# Reading an antibody interface on an EthD domain-containing protein

The target is an EthD domain-containing protein from Actinomycetes: MITTIALLKAREGLSRDEFVDYYENRHVPLILGLAPAPALYTRSYLPETGERGFPADFDVITHMKFADEATRGAWLALVLADGSGVAEDEARFLDRSRTRSWTVEEHSSS

The starting binder is an antibody Fv, a paired heavy and light variable domain: VH: QVQLQQSGPELVRPGVSVKISCKGSGYLIRIYGTHWVKQSHAESLEWIGVIAPLFDKINYNQKFKDKATMTVDISSSTAYLELARLTSEDSAIYYCARRDLWDIVLAYWGQGTLVTVSS VL: DIVMTQTPKFLLVSAGDKVTITCKASQSVYEVLTWYQQKPGQSPKLLIYYVSNRYTGVPDRFTGSGYGTDFTFTISTVQAEDLAVYFCQQHFSDPPTFGGGTKVEIK

Predicted complex (target, then binder):
Amino acid sequence: MITTIALLKAREGLSRDEFVDYYENRHVPLILGLAPAPALYTRSYLPETGERGFPADFDVITHMKFADEATRGAWLALVLADGSGVAEDEARFLDRSRTRSWTVEEHSSS
Amino acid sequence: QVQLQQSGPELVRPGVSVKISCKGSGYLIRIYGTHWVKQSHAESLEWIGVIAPLFDKINYNQKFKDKATMTVDISSSTAYLELARLTSEDSAIYYCARRDLWDIVLAYWGQGTLVTVSS
Amino acid sequence: DIVMTQTPKFLLVSAGDKVTITCKASQSVYEVLTWYQQKPGQSPKLLIYYVSNRYTGVPDRFTGSGYGTDFTFTISTVQAEDLAVYFCQQHFSDPPTFGGGTKVEIK
């Protein structure tokens, strides 16, 4: 399993409801129309103030899982290709200068 | 290891056409579209368009749609820019370029092809 | 088309000087603003994307700031090798458009 995490910031001028609506109802369908769905594709929307009163620096955590590197590579090739529309769509609802993402080393306990 | 190698300089007469090539190596040209940029003088860069074979998209800057034709030969990994009915205003350096993996920014550039239209 | 107005058009500076170049967009391009360097006889080279992110291998003396319509590019301590033309470019709206360029010469 290849696990990725992205921290995303809404573009200035969007309300929280507008941001969630766009991501869920415009952006996610665009992604799922371009390539086979990842094994996991979730958006965890952060409240403005976290536990212990700290403000969230980001608006959403996007979590993806892929079976292996080859599967993720094929997915990226489709999503990031010129003409996919993904980068243009991200510019409509994200501050892309604030995007942070990683392929993570995931550890779990049961 | 991403490289874009363009065809050599062209000296042509007004009214003819010219076809410039851009061979890409170190990547799949079907996936990473080819952008073309015109430089008329040291301080003038203009985006001509992008040809994106994966989604059958060709997007021209409206200014160039009647002047330029972009094509790609996937089997030879070569993109082409054809300029029709040349005038002195078409004399320029023409670059091919490819985006970065993650962002729509032109990270990889060919060496440029000088087109000179003699009058 | 979004017009990118770049100032100044020309700078003659000494090594070690601070260079500041501004770029103004005719309408908001948010943070979708890129800076290129073109040395004499060379292709453009990507320096900074999304206003302030340096591309791989770009020295930290090159910085950018701004948002919306007003953007600034700075070379904190210019070196002889920084002799070039510098261009801003927006890619928020098609067609992507470039500024008119700023030629930086070093004494």

No experiment stands behind what follows: the structures and the binding outcomes alike are computed. Numbers run sequentially along each chain; H: and L: mark the binder's heavy and light chains, and residues without a prefix belong to the target.

## CDR-L2: position 50

What happens if the tyrosine in CDR-L2 becomes a long, positively charged arginine, L:Y50R?

Prediction: step 1 is predicted to bind far more weakly, so the starting design remains the incumbent. L:Y50 hydrogen-bonds to target R96 and lies against R96 and S97. The modelled arginine has no reliable placement, so its new contacts cannot be read. A likely reason for the loss is that the mutation removes an aromatic ring and brings a second positive charge towards R96.

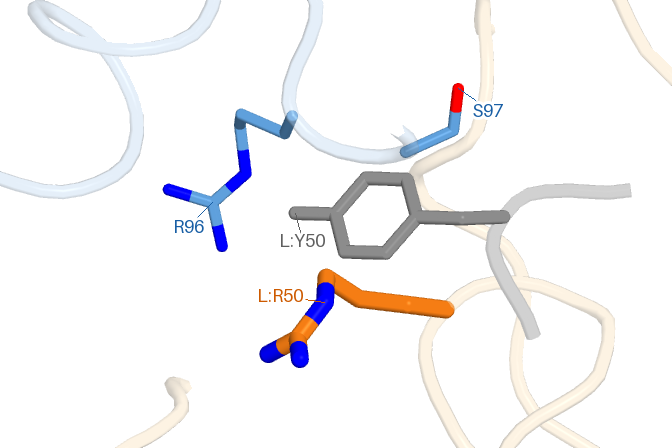
L:Y50R in close-up beside target R96 and S97, with the old side chain gray, the new one orange and the target's residues blue. Only one of the repeated predictions is pictured each time, with dashes for its possible hydrogen bonds; the discussion ignores those that don't recur across predictions.

Would an uncharged polar side chain do better there? Step 2 tests L:Y50Q together with a CDR-H2 mutation that swaps a charged lysine for a greasy leucine, H:K57L/L:Y50Q.

Prediction: the pair is a far poorer predicted binder, and the incumbent stays. H:K57 packs on target G83, while L:Y50 has the R96 and S97 contacts described above. Neither replacement is placed with confidence. Glutamine can still hydrogen-bond but has no ring, which may be part of the cost; the two mutations came together, so the blame cannot be divided.

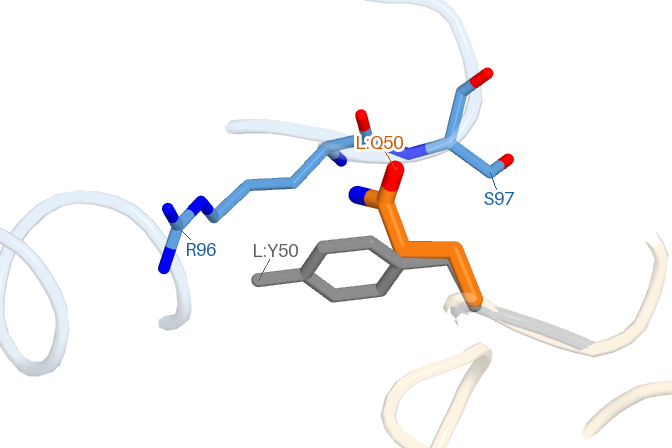
L:Y50Q laid onto the earlier design's pose, near target R96 and S97.

## CDR-L1: position 30

Can a short acidic side chain replace the tyrosine in CDR-L1, L:Y30D?

Prediction: step 3 is predicted to destabilize the complex by a large margin. The incumbent is unchanged. L:Y30 rests on target R11, so a negative charge might look like a natural partner for that arginine. The model offers no dependable position for the aspartate, and no such pairing can be claimed. The loss of the broad aromatic surface over R11 is a plausible reason.

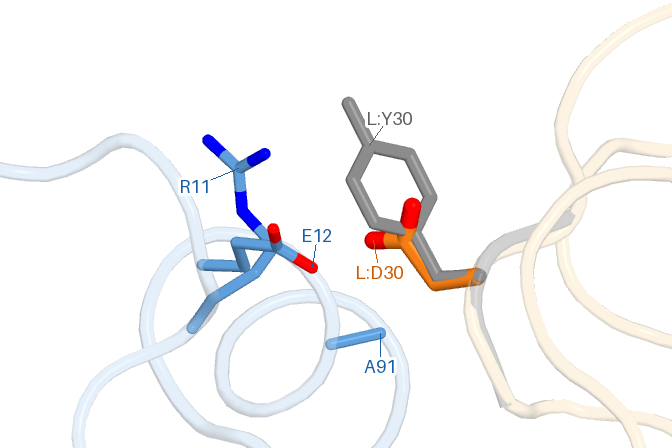
L:Y30D laid onto the earlier design's pose, with target R11, E12 and A91.

Does one more carbon of reach change the answer, with L:Y30E?

Prediction: step 4 also comes out far weaker in predicted binding, and the incumbent holds its place. The starting contact is the same, tyrosine against R11, and the glutamate is again not placed reliably. The same inference fits both acids: opposite charge does not seem to make up for the missing ring.

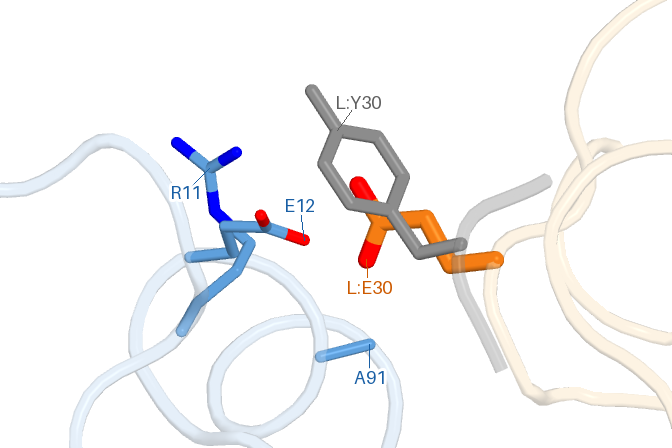
L:Y30E in close-up, with target R11, E12 and A91.

## CDR-H2: positions 52 and 55

What if CDR-H2 loses a methyl group at one position and trades a phenylalanine for the more polar histidine at another, H:A52G/H:F55H?

Prediction: step 5 is a far poorer predicted binder, leaving the incumbent as it was. H:A52 sits against target D82, and H:F55 covers L34, G83 and S84. Neither new residue has a trustworthy modelled pose. Both mutations give up nonpolar surface, which may contribute, but nothing here separates one from the other.

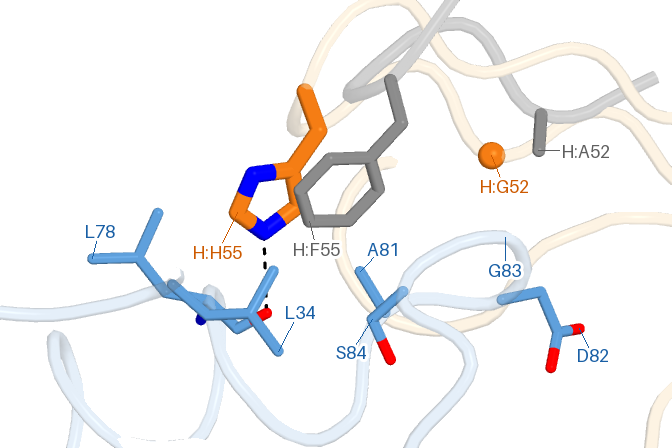
H:A52G/H:F55H among target L34, L78, A81, D82, G83 and S84.

Must position 55 be aromatic, or will a smaller greasy side chain serve? Step 6 tries H:F55L.

Prediction: binding is predicted to be about the same, which is not enough to replace the incumbent. Phenylalanine touches L34, G83 and S84; leucine touches L34, A81 and S84. Elsewhere, H:L54 gains a contact with target A77, while L:D94 comes near E88, a like-charged neighbour. Leucine probably holds its own because it is still nonpolar and still covers L34.

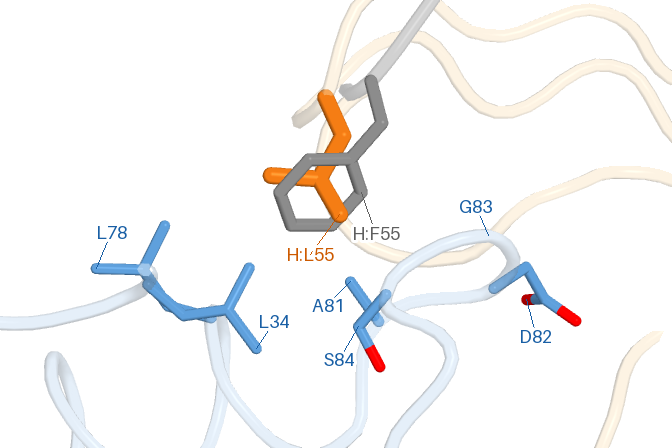
H:F55L in close-up, with target L34, L78, A81, D82, G83 and S84.

## CDR-H3 and CDR-L2: positions 103 and 50

Can an acid in CDR-H3 be lengthened while the CDR-L2 tyrosine shrinks to threonine, H:D103E/L:Y50T?

Prediction: step 7 is predicted to bind more weakly, and the incumbent carries on. In that design H:D103 forms a salt bridge with target R96, the same residue that L:Y50 hydrogen-bonds and packs against. Neither replacement is confidently placed. Glutamate keeps the negative charge, whereas threonine loses the ring, so the lost ring is a reasonable suspect, though not an isolated one.

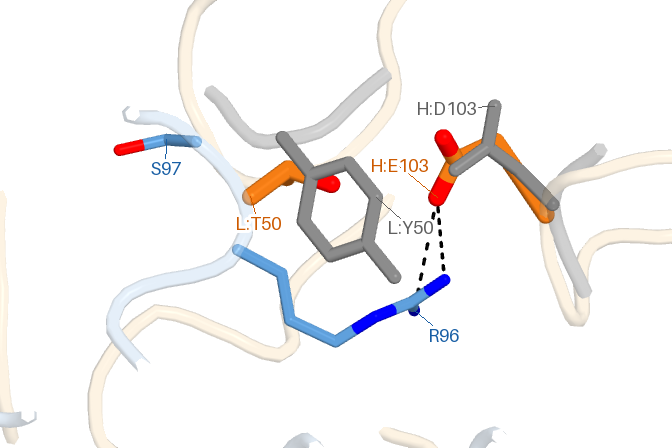
H:D103E/L:Y50T, with target R96 and S97.

## CDR-H2: position 55 with a hydroxyl

What does adding a hydroxyl to the ring do, in H:F55Y?

Prediction: step 8 is predicted to leave binding about where it was, so the mutation is not carried forward. The ring keeps its contacts with L34, G83 and S84, adds A81, and its side chain hydrogen-bonds to the backbone of target L78. H:R99 also gains a salt bridge with D82, but L:Y67 loses its contact with E12. The visible gains do not translate into a clear predicted advantage, and the contacts alone do not say why.

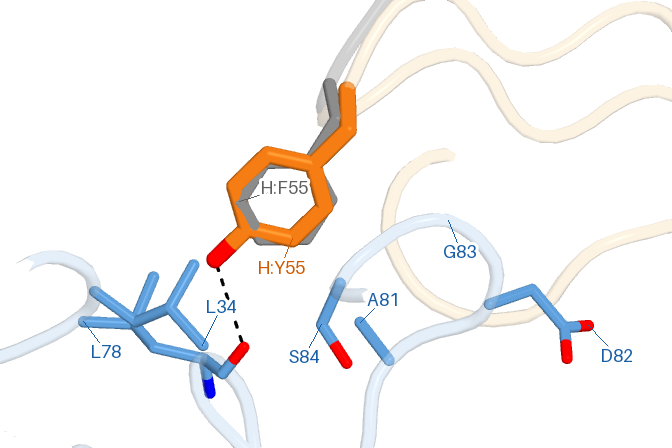
H:F55Y in close-up, with target L34, L78, A81, D82, G83 and S84.

## CDR-H3: position 101

Can a leucine in CDR-H3 be usefully exchanged for a larger, aromatic phenylalanine, H:L101F?

Prediction: step 9 is predicted to bind far more tightly and becomes the new incumbent. The original leucine only grazes target L80. Phenylalanine packs against both L76 and L80. Greater nonpolar surface against two leucines is the likely reason.

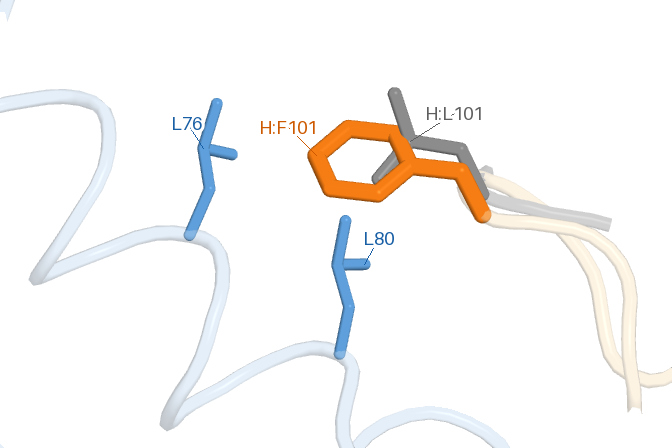
H:L101F in close-up against target L76 and L80.

## CDR-H2 and its neighbours

Does the tyrosine at position 55 behave differently in this new setting, now paired with a smaller residue in CDR-L3, H:F55Y/L:H91S?

Prediction: step 10 is a better predicted binder, and both mutations join the incumbent. Phenylalanine here covers L34, L78, A81, G83 and S84. Tyrosine retains all of these packing contacts except L78, where its side chain instead hydrogen-bonds to the backbone. Position L:91 has no steady target contact before or after. The new hydrogen bond may help, but H:F55Y alone was neutral in the earlier design, so the credit stays shared.

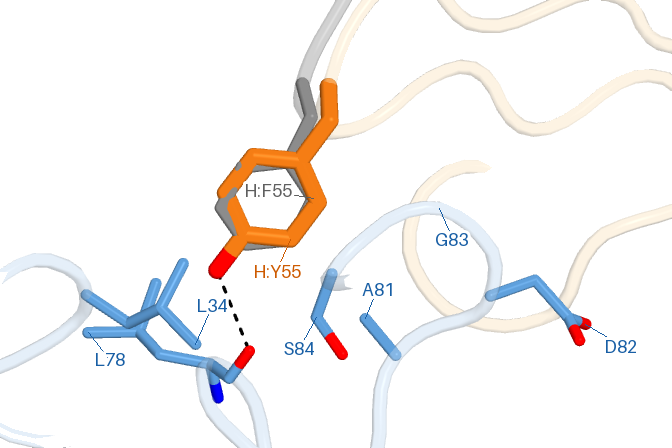
H:F55Y in close-up, with target L34, L78, A81, D82, G83 and S84.

Is there room for bulk nearby? Step 11 puts asparagine in place of a CDR-H1 glycine and tyrosine in place of a CDR-H2 leucine, H:G33N/H:L54Y.

Prediction: the pair is predicted to destabilize the complex severely, and the incumbent is kept. H:G33 makes a hydrogen bond to D82 through its own backbone, and H:L54 packs on L78. Neither larger residue is modelled with confidence. Crowding is a fair inference, since both side chains grow, but the step does not show which one matters.

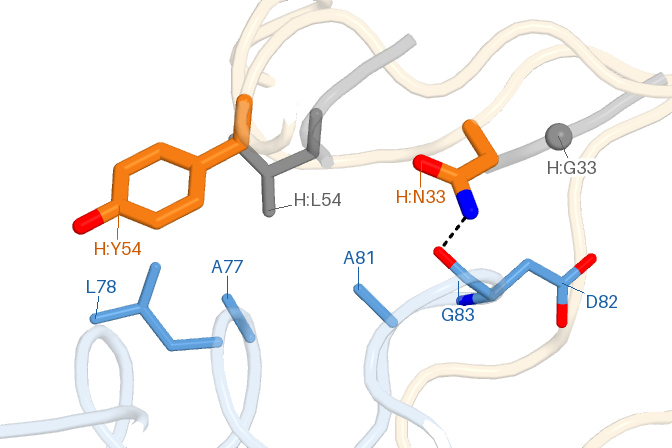
H:G33N/H:L54Y near target A77, L78, A81, D82 and G83.

## CDR-H3: positions 102 to 104

Can tyrosine stand in for the tryptophan next to H:F101, H:W102Y?

Prediction: step 12 is a poorer predicted binder, so the incumbent keeps its tryptophan. H:W102 packs on L76 and L80; tyrosine keeps only L80, and H:Y55 loses its contact with A81. A smaller, more polar ring covering less of this leucine patch would explain the drop.

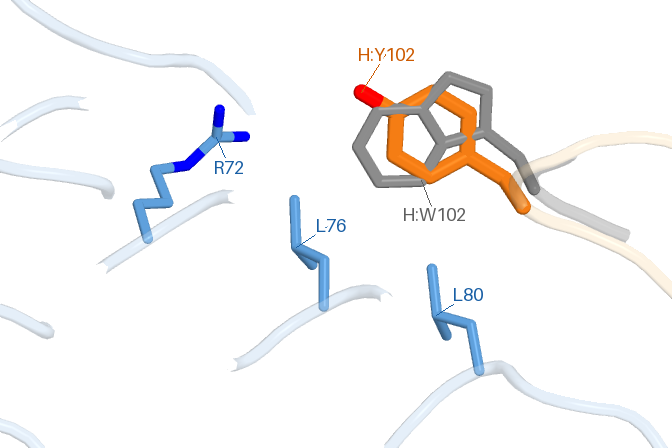
H:W102Y in close-up, with target R72, L76 and L80.

What about simply moving a branch point, isoleucine to leucine, with H:I104L?

Prediction: step 13 is predicted to stabilize the complex, and it becomes the incumbent. Both side chains pack on target A87. They are equally greasy and differ only in shape, so a better fit is possible, but the listed contacts do not explain the gain.

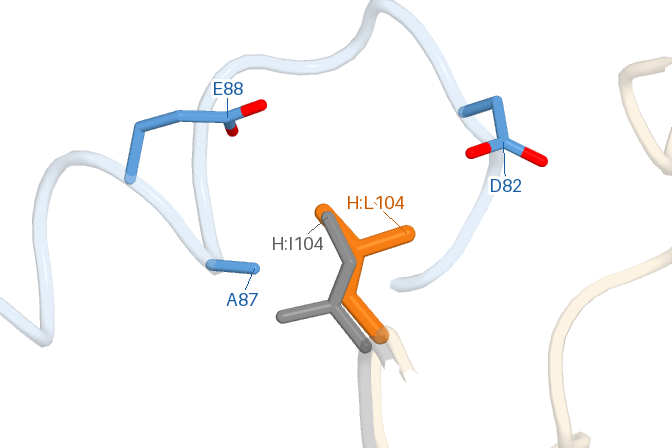
H:I104L in close-up, with target D82, A87 and E88.

With leucine now at 104, is H:W102Y easier to accept?

Prediction: no; step 14 is again predicted to bind more weakly, and the incumbent stands. Tryptophan packs on L76 and L80, while tyrosine makes only a marginal contact with L80. The inference from step 12 still fits: too little nonpolar cover.

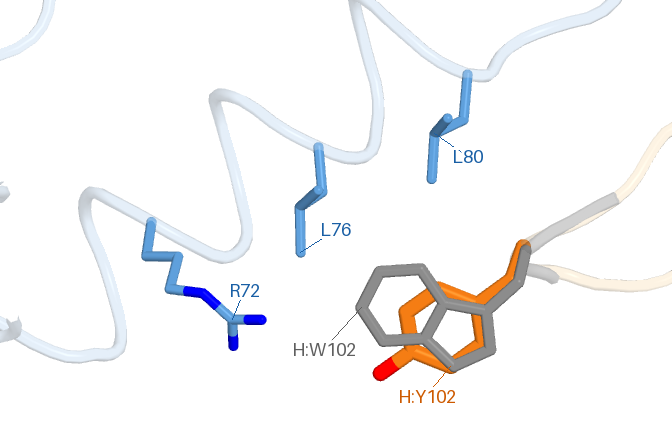
H:W102Y in the later design, with target R72, L76 and L80.

Does lengthening the neighbouring acid help when nothing else changes, H:D103E?

Prediction: step 15 is a poorer predicted binder, leaving the incumbent in place. In this design H:D103 has no steady target contact, and glutamate only brushes R96. Meanwhile L:E31 loses its packing on S97. Charge is unchanged, so the extra length may disturb the surroundings, though the contacts give only a faint clue.

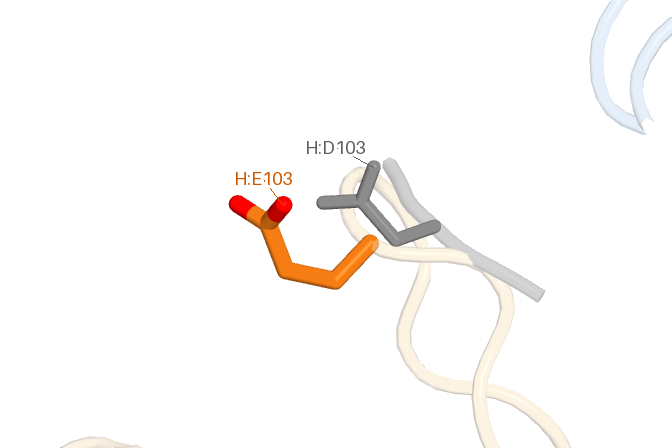
H:D103E in close-up, where no target residue lies near enough to be drawn.

Could a new aromatic ring in CDR-L1 compensate for a smaller one in CDR-H3, H:W102Y/L:V32Y?

Prediction: step 16 is predicted to bind far more weakly, and the incumbent is retained. H:Y102 barely reaches L80 and R96, in place of tryptophan's packing on L76 and L80. L:Y32 gains packing on A91, and H:D103 gains a salt bridge with R96. These additions evidently do not offset the predicted cost; the weakened leucine contact is a likely part of it.

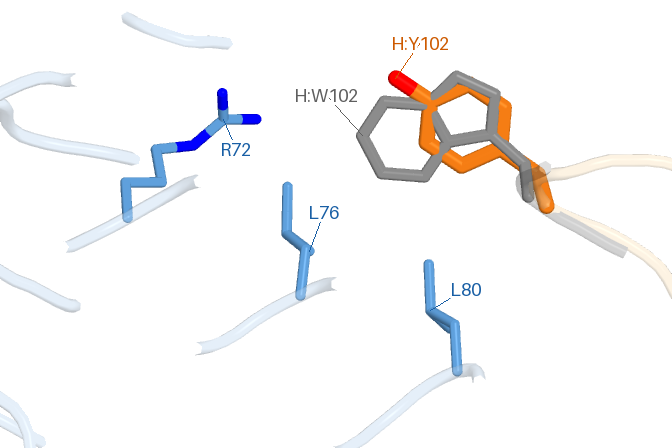
H:W102Y from the paired mutation, with target R72, L76 and L80.

## The whole interface

The overall best is the design from step 13, carrying H:L101F, H:F55Y, L:H91S and H:I104L. It is predicted to bind far more tightly than the starting design. Its sequence is: VH: QVQLQQSGPELVRPGVSVKISCKGSGYLIRIYGTHWVKQSHAESLEWIGVIAPLYDKINYNQKFKDKATMTVDISSSTAYLELARLTSEDSAIYYCARRDFWDLVLAYWGQGTLVTVSS VL: DIVMTQTPKFLLVSAGDKVTITCKASQSVYEVLTWYQQKPGQSPKLLIYYVSNRYTGVPDRFTGSGYGTDFTFTISTVQAEDLAVYFCQQSFSDPPTFGGGTKVEIK

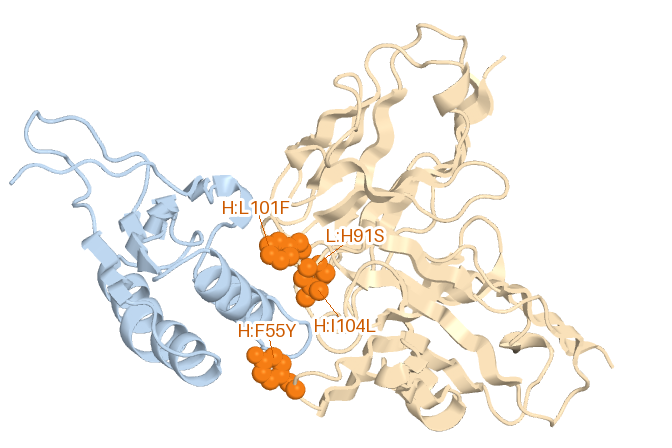
The final complex, with the target pale blue, the binder pale orange and the side chains that differ from the start shown as orange spheres.

## What this target wants from a binder

The predictions favor a greasy, aromatic CDR-H3 over target L76 and L80. Phenylalanine at H:101 has the clearest support, and tryptophan at H:102 is preferred to tyrosine in every test. Leucine at H:104 is favored over isoleucine beside A87, for reasons the contacts leave open.

Around D82, the modelled interface uses compact H:G33, H:V50 and H:A52, along with polar contacts from H:H35 and H:R99. Caution is sensible with added bulk at H:33 and H:54, or with trimming H:52, although those mutations were tested only in pairs. Position H:55 is more forgiving: phenylalanine, leucine and tyrosine all serve, with tyrosine present in the best design. Histidine there is doubtful, again only from a pair.

On the light chain, the predictions favor tyrosine at L:30 against R11 and at L:50 against R96 and S97. Avoid acids at L:30, despite the positive charge opposite, and arginine at L:50; glutamine and threonine at L:50 also look unpromising, but were never tested alone. At H:103, keep aspartate rather than glutamate, even though its salt bridge with R96 is absent from the best design's predicted contacts.